# Reading a nanobody interface through its side chains

The starting design is a 116-residue nanobody modelled against a plasmid-like protein from Pseudomonadota.

Target sequence: MAAVTTSRRPSPLQRRVLIVLAALDAKRPGPVATRDIERVLEQGGDAPVYGPNLRASCRRMEAAGWLRTLRAPNLQLAVELTEAGRGIAEPLFRGQNARLKRHDND

Starting nanobody: QLQLVESGGGLVQAGGSMRLSCAASGTIMAFIMGWHRQAPGKQRELVAKISGNFTYYDDSVKGRFTISRDNTKNTVYLQMNSLKVEDTAVYYCAYWGKYMNLKVYWGQGTQVTVSS

The two are predicted to dock like this:
Amino acid sequence: MAAVTTSRRPSPLQRRVLIVLAALDAKRPGPVATRDIERVLEQGGDAPVYGPNLRASCRRMEAAGWLRTLRAPNLQLAVELTEAGRGIAEPLFRGQNARLKRHDND
Amino acid sequence: QLQLVESGGGLVQAGGSMRLSCAASGTIMAFIMGWHRQAPGKQRELVAKISGNFTYYDDSVKGRFTISRDNTKNTVYLQMNSLKVEDTAVYYCAYWGKYMNLKVYWGQGTQVTVSS
């Protein structure tokens, strides 16, 4: 019965994180520090993200099986997508990609 | 504005060591940096990445290569030990800066040639 309640849809913050990770993961596998995710989200122009809220959301996403988390000695946290997490994140990223291109046209 | 300046490449005998450096100039510190390489006839591939204090290595270099950074100099290093002929490639420093547009800023590349 352990997995029955873990099939929930990601929250708005979790969607933003999953989109960022999918965008970074395409050619750059490996863990991403949550502080770097904060900076990317801040630059994207969406609502501000507080570090403690981001860390808590990442732990919930790990419990859902979407991320793996890694800790460093300085209480730093990094995350990377699992295969299940990619399955959720990649469609979200594709749906958001046209919006990002309109806002990021160099 | 950010510019990447690579150094340290060259010719080395198999089993040898070499250290690459990449300094990011400008007033804004890079927060995700890495090294890619492109061997003749192959696509550019990630070798190592550093984000905060977390590192990643391609399986082909684990245990032999070490990425590190010096935030006071805005510089990333790649220490390459136990070099093999298969490591021969142009090595590129890469920076993922403060912009979410997913642009990767690349250095000019530095040739590493490992002779047997």

Residues are numbered sequentially along each chain, without an antibody numbering scheme. All structures and binding changes here are computed predictions, and none has been checked by measurement.

The nanobody's CDR2 lies along the target loop from Arg28 to Ala33 and reaches the neighbouring strands. CDR1 rests on the target helix carrying Asp36, Arg39 and Val40. CDR3 meets that helix too, along with target Ala23 and Arg28, while framework residue Leu46 leans on the loop. This design is the first baseline, and a candidate replaces the baseline only by improving on it.

## 1. S51E/N101H

Ser51 in CDR2 touches target Val32 and hydrogen-bonds to Asp36 and the Ala33 backbone. Asn101 in CDR3 rests on target Asp104. The pair of substitutions is expected to hurt, and no reliable pose emerges. A long, negative glutamate may fit poorly beside target Asp36, though the histidine could contribute.

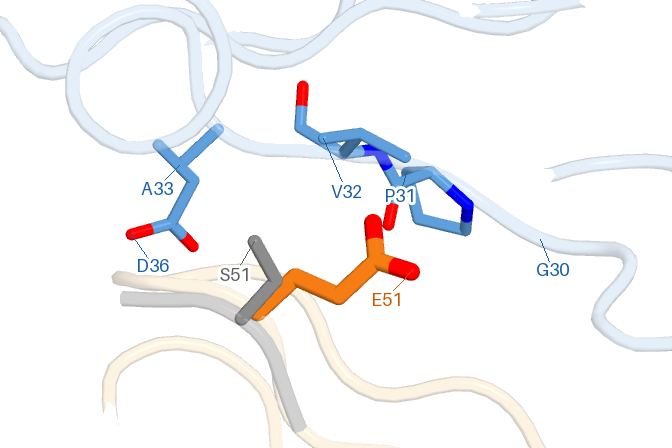
S51E laid onto the baseline pose near target Val32, Ala33 and Asp36, with the old side chain gray, the new one orange and target residues blue. Throughout, dashed lines are the polar contacts of just the one model drawn; the discussion ignores those that don't recur across predictions.

## 2. F54Y/Y99L

Phe54 in CDR2 covers a target patch that includes Ala33, Leu70, Ala72 and Ala78, while the backbone of CDR3's Tyr99 hydrogen-bonds to target Gln43. Changing both is expected to hurt. The binding geometry is uncertain, but tyrosine's added hydroxyl might be awkward on such a nonpolar patch.

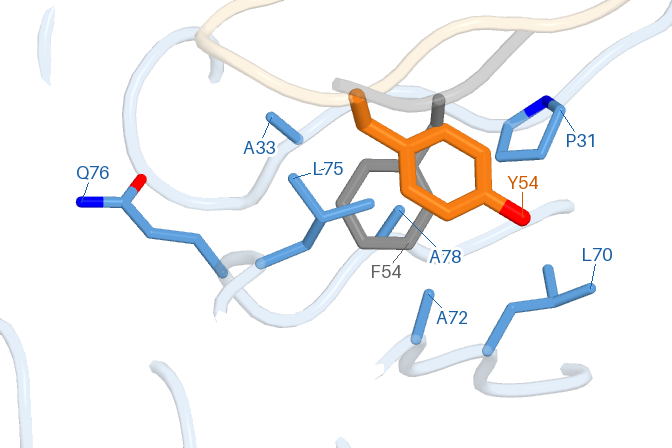
F54Y beside target Ala33, Leu70, Ala72 and Ala78.

## 3. F31I/K49D/W96Q/Y99N

This candidate alters all three CDRs. Phe31 lies on target Asp36, Arg39 and Val40, and Lys49 hydrogen-bonds to the target backbone from Arg28 to Gly30. The nanobody's Trp96 and Tyr99 meet target Arg28 and Gln43, respectively. The combination is expected to hurt and yields no dependable placement. Aspartate cannot donate hydrogen bonds as lysine does, which is one of several possible causes.

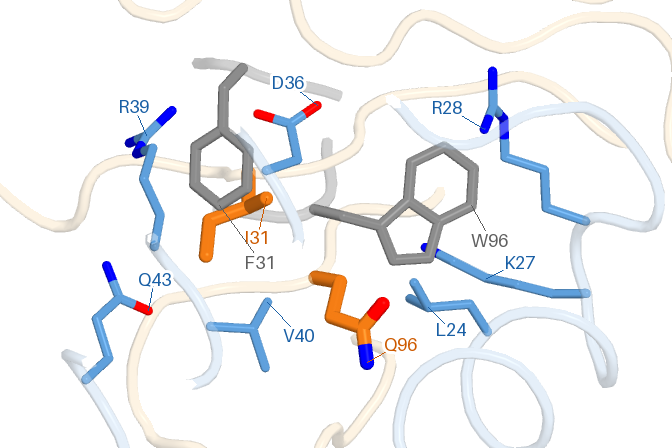
F31I and W96Q near target Arg28, Asp36, Arg39 and Val40.

## 4. L102V

Leu102 in CDR3 sits against target Ala23 and Phe93. Shortening it to valine is expected to make little difference, so the baseline stays. Valine keeps the first contact and loses the second, while Tyr99 gains target Val20 and Val40, and the nanobody's Met100 gains target Leu100. These adjustments may offset the loss.

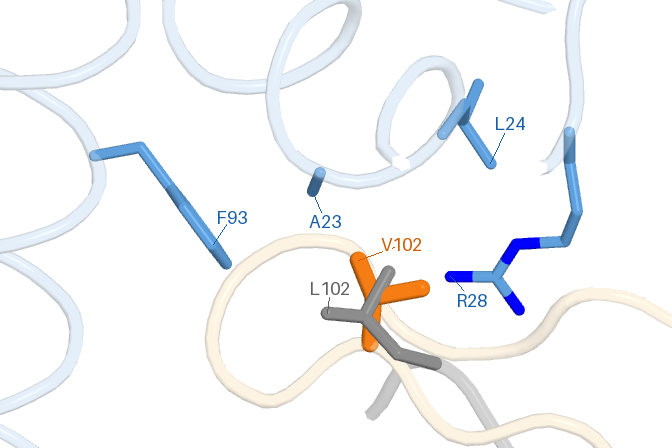
L102V with target Ala23, Leu24, Arg28 and Phe93.

## 5. F54H/Y99T

Histidine replaces Phe54 over the target's strands, and threonine replaces Tyr99, whose backbone bonds to target Gln43. Together they are expected to hurt, leaving the pose unresolved. Histidine is smaller and more polar than phenylalanine and may cover the patch less well, although its effect is not isolated.

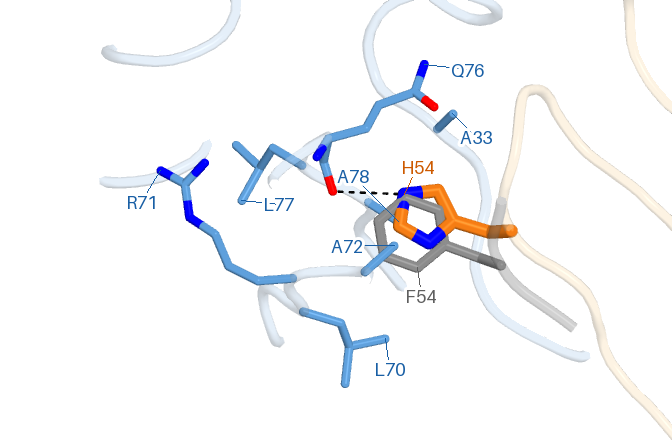
F54H facing target Ala33, Leu70, Ala72 and Ala78.

## 6. M29S/K98S/Y99V/V104D

Met29 in CDR1 has no consistent partner. In CDR3, Lys98 and Tyr99 make backbone hydrogen bonds to target Gln43, and Val104 touches target Arg28. This set is expected to help and becomes the baseline.

The nanobody's new Asp104 forms a salt bridge with target Arg28, and Val99 settles against target Val20 and Val40. Ser29 only brushes target Gln43, while Ser98 makes no lasting contact. Pairing opposite charges and matching nonpolar surfaces are both plausible benefits, but this candidate cannot separate them.

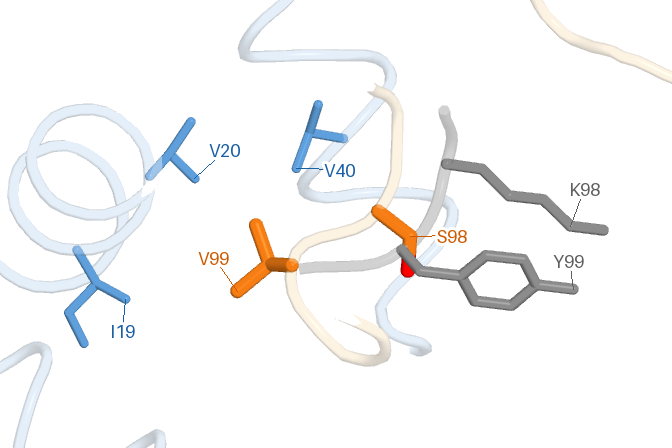
Y99V and K98S near target Ile19, Val20 and Val40, with the old binder laid onto the new pose.

## 7. S51I/L102Y

Ser51 hydrogen-bonds to target Ala33 and Asp36, and Leu102 touches target Ala23. Enlarging both is expected to hurt badly. No convincing complex results. Isoleucine lacks serine's hydroxyl and adds a branch close to the backbone, which may disturb the fit against the target loop, though the tyrosine could also be responsible.

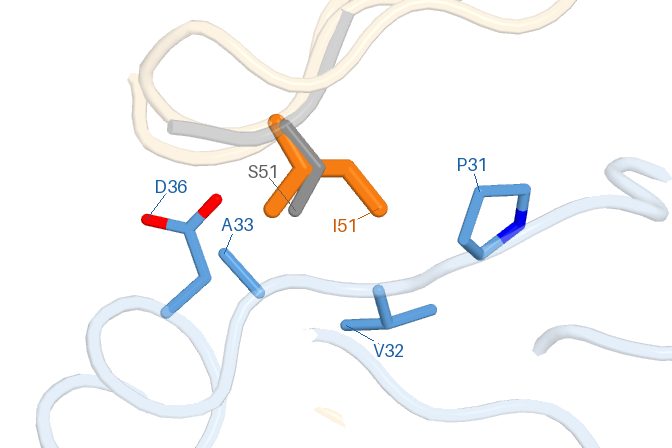
S51I laid onto the baseline pose beside target Pro31, Val32, Ala33 and Asp36.

## 8. G52Y/Y95D

Gly52 in CDR2 offers a backbone hydrogen bond to target Asp36, while Tyr95 at the base of CDR3 has no regular contact with the target. The pair is expected to help, and both substitutions carry forward.

Tyr52 keeps the backbone bond and lays its ring against target Ala33, Arg35 and Gln76, whereas Asp95 finds no steady partner. Elsewhere, Val99 gains target Ala23 and Leu24, while the nanobody's Ile32 and Asn53 lose some packing. Filling space that glycine leaves empty looks like the more likely source of the gain.

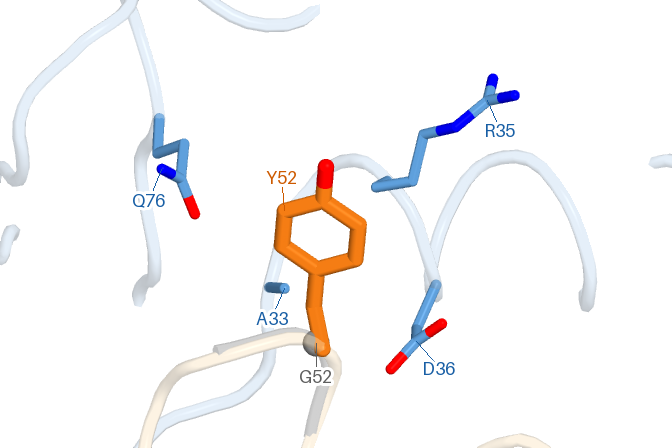
G52Y among target Ala33, Arg35, Asp36 and Gln76.

## 9. S51L

Here the only change is to Ser51, which still touches target Val32 and bonds to Ala33 and Asp36. Leucine is expected to hurt greatly, and the nanobody cannot be placed with confidence. The site probably needs a small hydrogen-bonding side chain, a reading that also fits the glutamate and isoleucine candidates.

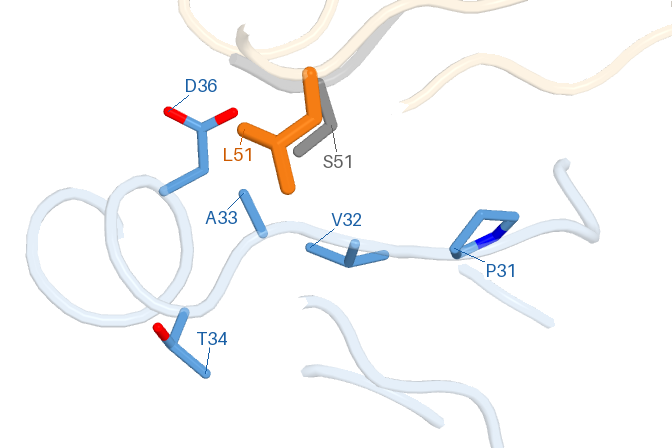
S51L laid onto the baseline pose near target Val32, Ala33 and Asp36.

## 10. F31M/I32E

These CDR1 neighbours both touch target Asp36, and Phe31 also reaches target Arg39, Val40 and Gln43. Replacing them is expected to hurt severely, with no trustworthy pose to inspect. Glutamate could be repelled by the target's aspartate, and flexible methionine may be a poor stand-in for a flat ring.

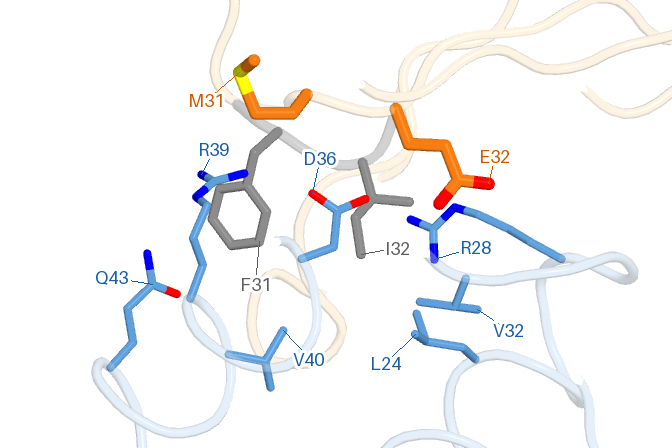
F31M and I32E near target Asp36, Arg39, Val40 and Gln43.

## 11. D104Q

The nanobody's Asp104, which pairs with target Arg28, becomes a neutral glutamine. This is expected to hurt. Gln104 merely grazes the arginine, and Leu102 loses target Asn97, although Val99 gains target Val40. Since only one residue changes, the result suggests that the salt bridge is worth keeping.

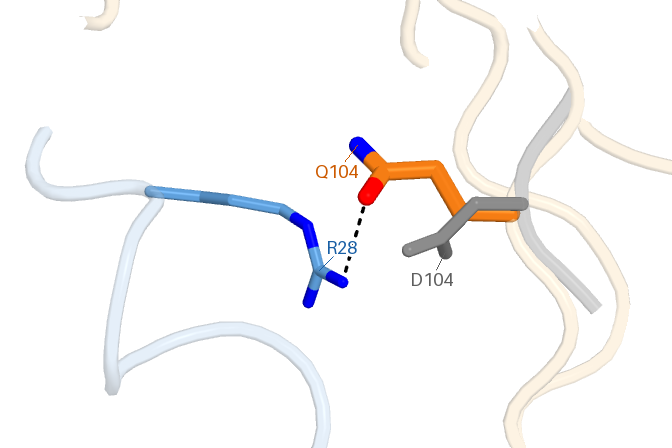
D104Q beside target Arg28.

## 12. K49N/Y52I/V99R/L102M

In CDR2, Lys49 bonds to the target loop's backbone and Tyr52 covers target Ala33, Arg35 and Gln76. In CDR3, Val99 meets target Ala23 and Leu24, and Leu102 meets target Asn97. The substitutions are expected to hurt a great deal, and the pose is unclear. Asparagine may be too short to reach the loop, and arginine brings charge to a nonpolar spot.

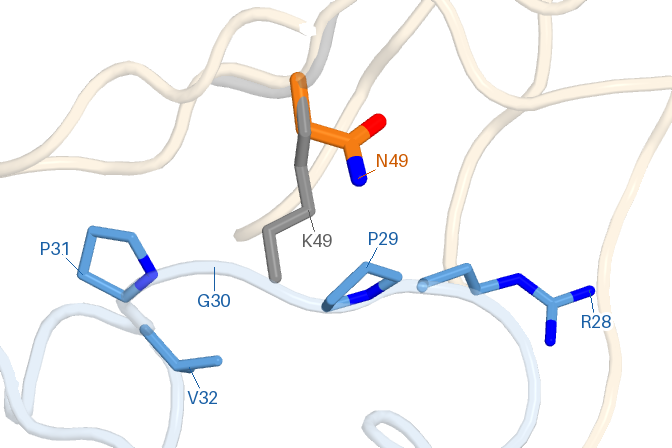
K49N laid onto the baseline pose along target Arg28 to Val32.

## 13. K49Q/F54R/M100W/D104E

Lys49 holds the target loop and Phe54 covers the strands. Met100 in CDR3 touches target Ile19 and Val20, while the nanobody's Asp104 pairs with target Arg28. This candidate is expected to hurt heavily and gives no credible arrangement. Glutamate at least preserves a negative charge, so the other changes seem likelier causes, including arginine on the hydrophobic patch.

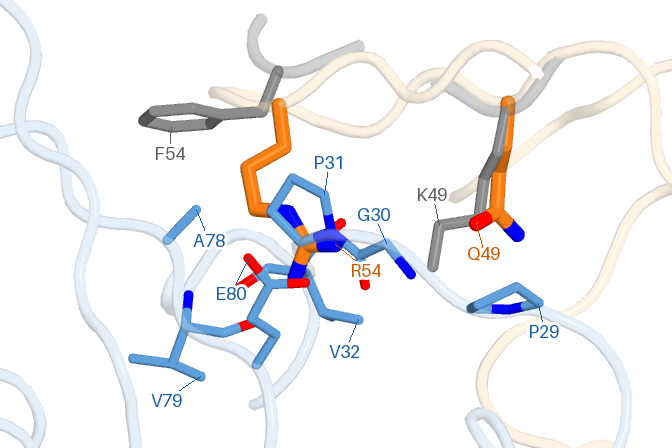
F54R and K49Q laid onto the baseline pose near target Pro29 to Val32 and Ala78 to Glu80.

## 14. F54I

Phe54 spans target Ala33, Leu70, Ala72, Gln76, Leu77 and Ala78. Swapping it for isoleucine is expected to hurt sharply. Ile54 retains only the alanines, and Asn53 loses its hydrogen bond to target Gln76. Hydrophobicity alone seems insufficient here: the broad ring probably reaches surface that a compact, branched chain cannot.

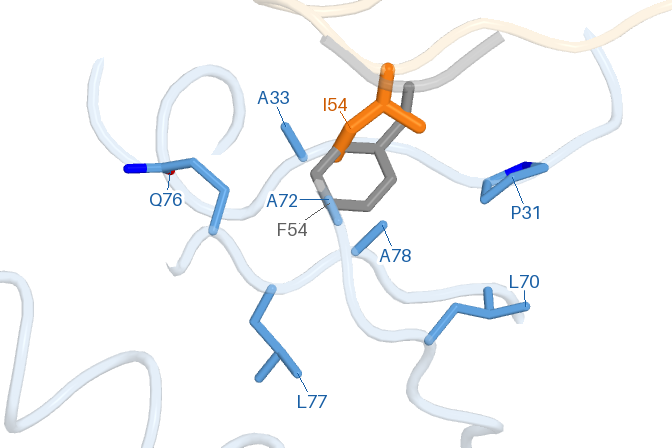
F54I against target Ala33, Leu70, Ala72, Gln76, Leu77 and Ala78.

## 15. D95Y

The nanobody's Asp95, which has no stable target contact, returns to tyrosine. The reversal is expected to help, making this the new baseline.

Tyr95 only skims target Gln43, so its own contact hardly explains the gain. The effect may be indirect: in CDR1, Ser29 now touches target Arg39 and hydrogen-bonds to Gln43, and Ala30 meets target Asp36, though Phe31 loses target Arg39. This design differs from candidate 6 only by G52Y, which credits that substitution with the improvement in candidate 8.

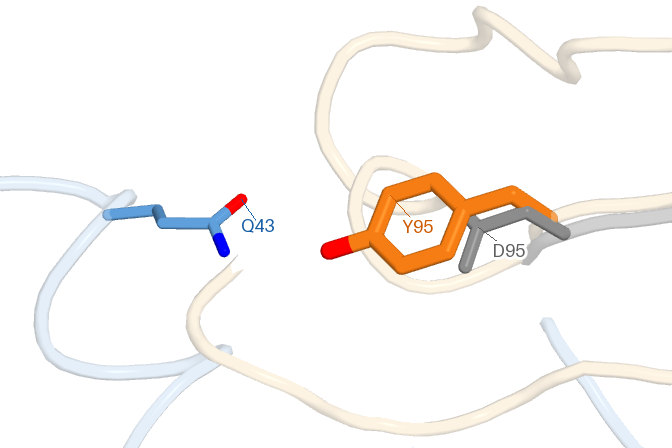
D95Y near target Gln43.

## 16. A30G/W96L/S98I/M100A

Ala30 in CDR1 touches target Asp36. In CDR3, Trp96 lies on target Leu24 and Arg28, Ser98 brushes target Gln43, and Met100 contacts target Ile19, Val20 and Val40. The set is expected to hurt substantially.

The pose shifts, with Leu96 keeping only target Leu24 and Ala100 holding on to nothing. Gly30 gains a backbone bond to target Arg39, and Ile98 meets target Arg39 and Val40. These additions apparently cannot make up for the lost packing.

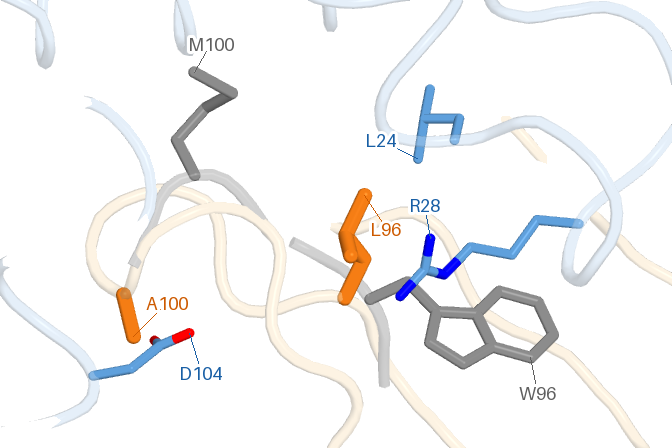
M100A and W96L with target Leu24, Arg28 and Asp104, the old binder laid onto the new pose.

## 17. N53H/Y56T/W96M/M100F

In CDR2, Asn53 hydrogen-bonds to target Gln76, and Tyr56 lies along target Pro29 to Pro31. Trp96 covers target Leu24 and Arg28, and Met100 sits among target Ile19, Val20 and Val40. Changing all four is expected to hurt badly.

His53 loses the hydrogen bond, Thr56 scarcely reaches the loop, and Met96 keeps only target Arg28. Phe100 leaves the nonpolar cluster for target Gly44. The damage may be spread across these sites.

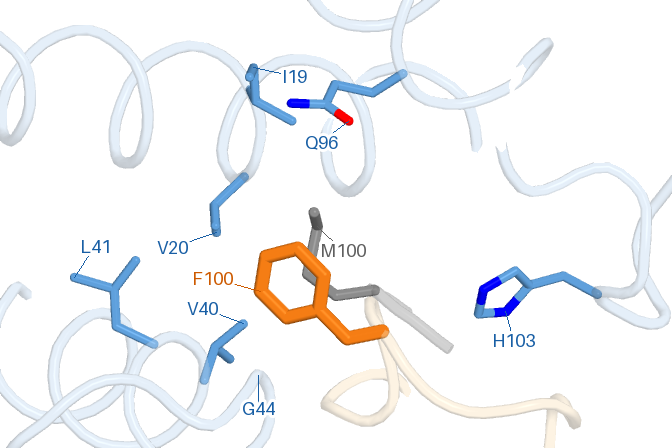
M100F with target Ile19, Val20, Val40 and Gly44.

## 18. Y52E/M100W

Tyr52 packs against target Arg35 and Gln76 and hydrogen-bonds to Arg35 and Asp36, while Met100 contacts target Ile19, Val20 and Val40. These substitutions are expected to hurt greatly.

The nanobody shifts, leaving Glu52 just grazing target Arg39. Trp100 touches target Val20, Val40, Gln43 and Gly44 and bonds to the Val40 backbone, and CDR1's contacts rearrange. Losing the tyrosine ring, making room for tryptophan, or both may outweigh the new contacts.

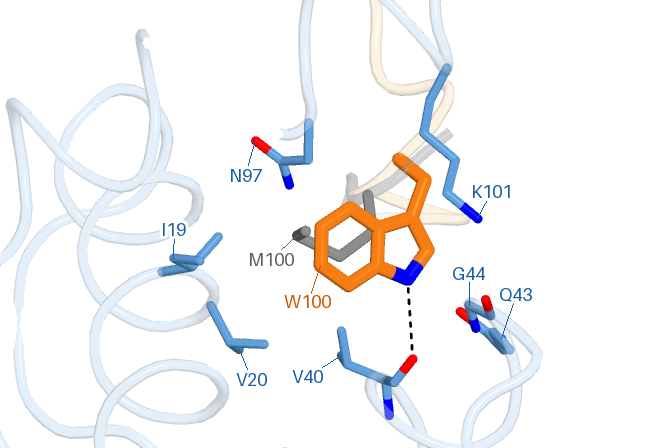
M100W among target Ile19, Val20, Val40, Gln43 and Gly44.

## What this target wants from a binder

The best design is candidate 15, which carries M29S/G52Y/K98S/Y99V/V104D and is predicted to bind far better than the start.

Final nanobody: QLQLVESGGGLVQAGGSMRLSCAASGTISAFIMGWHRQAPGKQRELVAKISYNFTYYDDSVKGRFTISRDNTKNTVYLQMNSLKVEDTAVYYCAYWGSVMNLKDYWGQGTQVTVSS

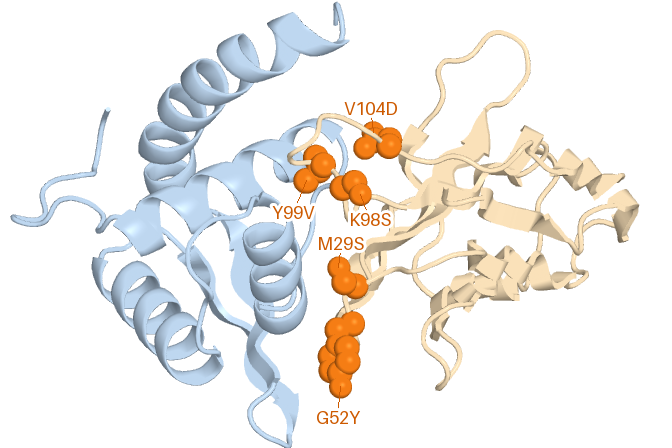
The final complex, with the target pale blue, the binder pale orange and side chains that differ from the start as orange spheres.

The clearest preferences lie in CDR2. The predictions favor a small hydrogen-bonding serine at 51 beside target Ala33 and Asp36, a tyrosine at 52 against target Arg35 and Gln76, and a phenylalanine at 54 across the strands. In CDR3 they favor aspartate at 104, opposite target Arg28, and tyrosine over aspartate at 95, despite its minimal contact. Position 102 accepts either leucine or valine.

Other preferences are less certain because they come from combined substitutions. The favored design holds the target loop with Lys49's hydrogen bonds and Tyr56's ring, and keeps Phe31 and Ile32 beside target Asp36. Its Trp96, Val99 and Met100 supply nonpolar side chains for the helical surface formed by target Ile19, Val20, Ala23, Leu24 and Val40.

The predictions argue against adding bulk at nanobody position 51, giving up the ring at 54 or removing the charge at 104. More tentatively, they discourage acidic side chains near target Asp36, polar replacements for Phe54, and either shrinking Met100 or making it aromatic.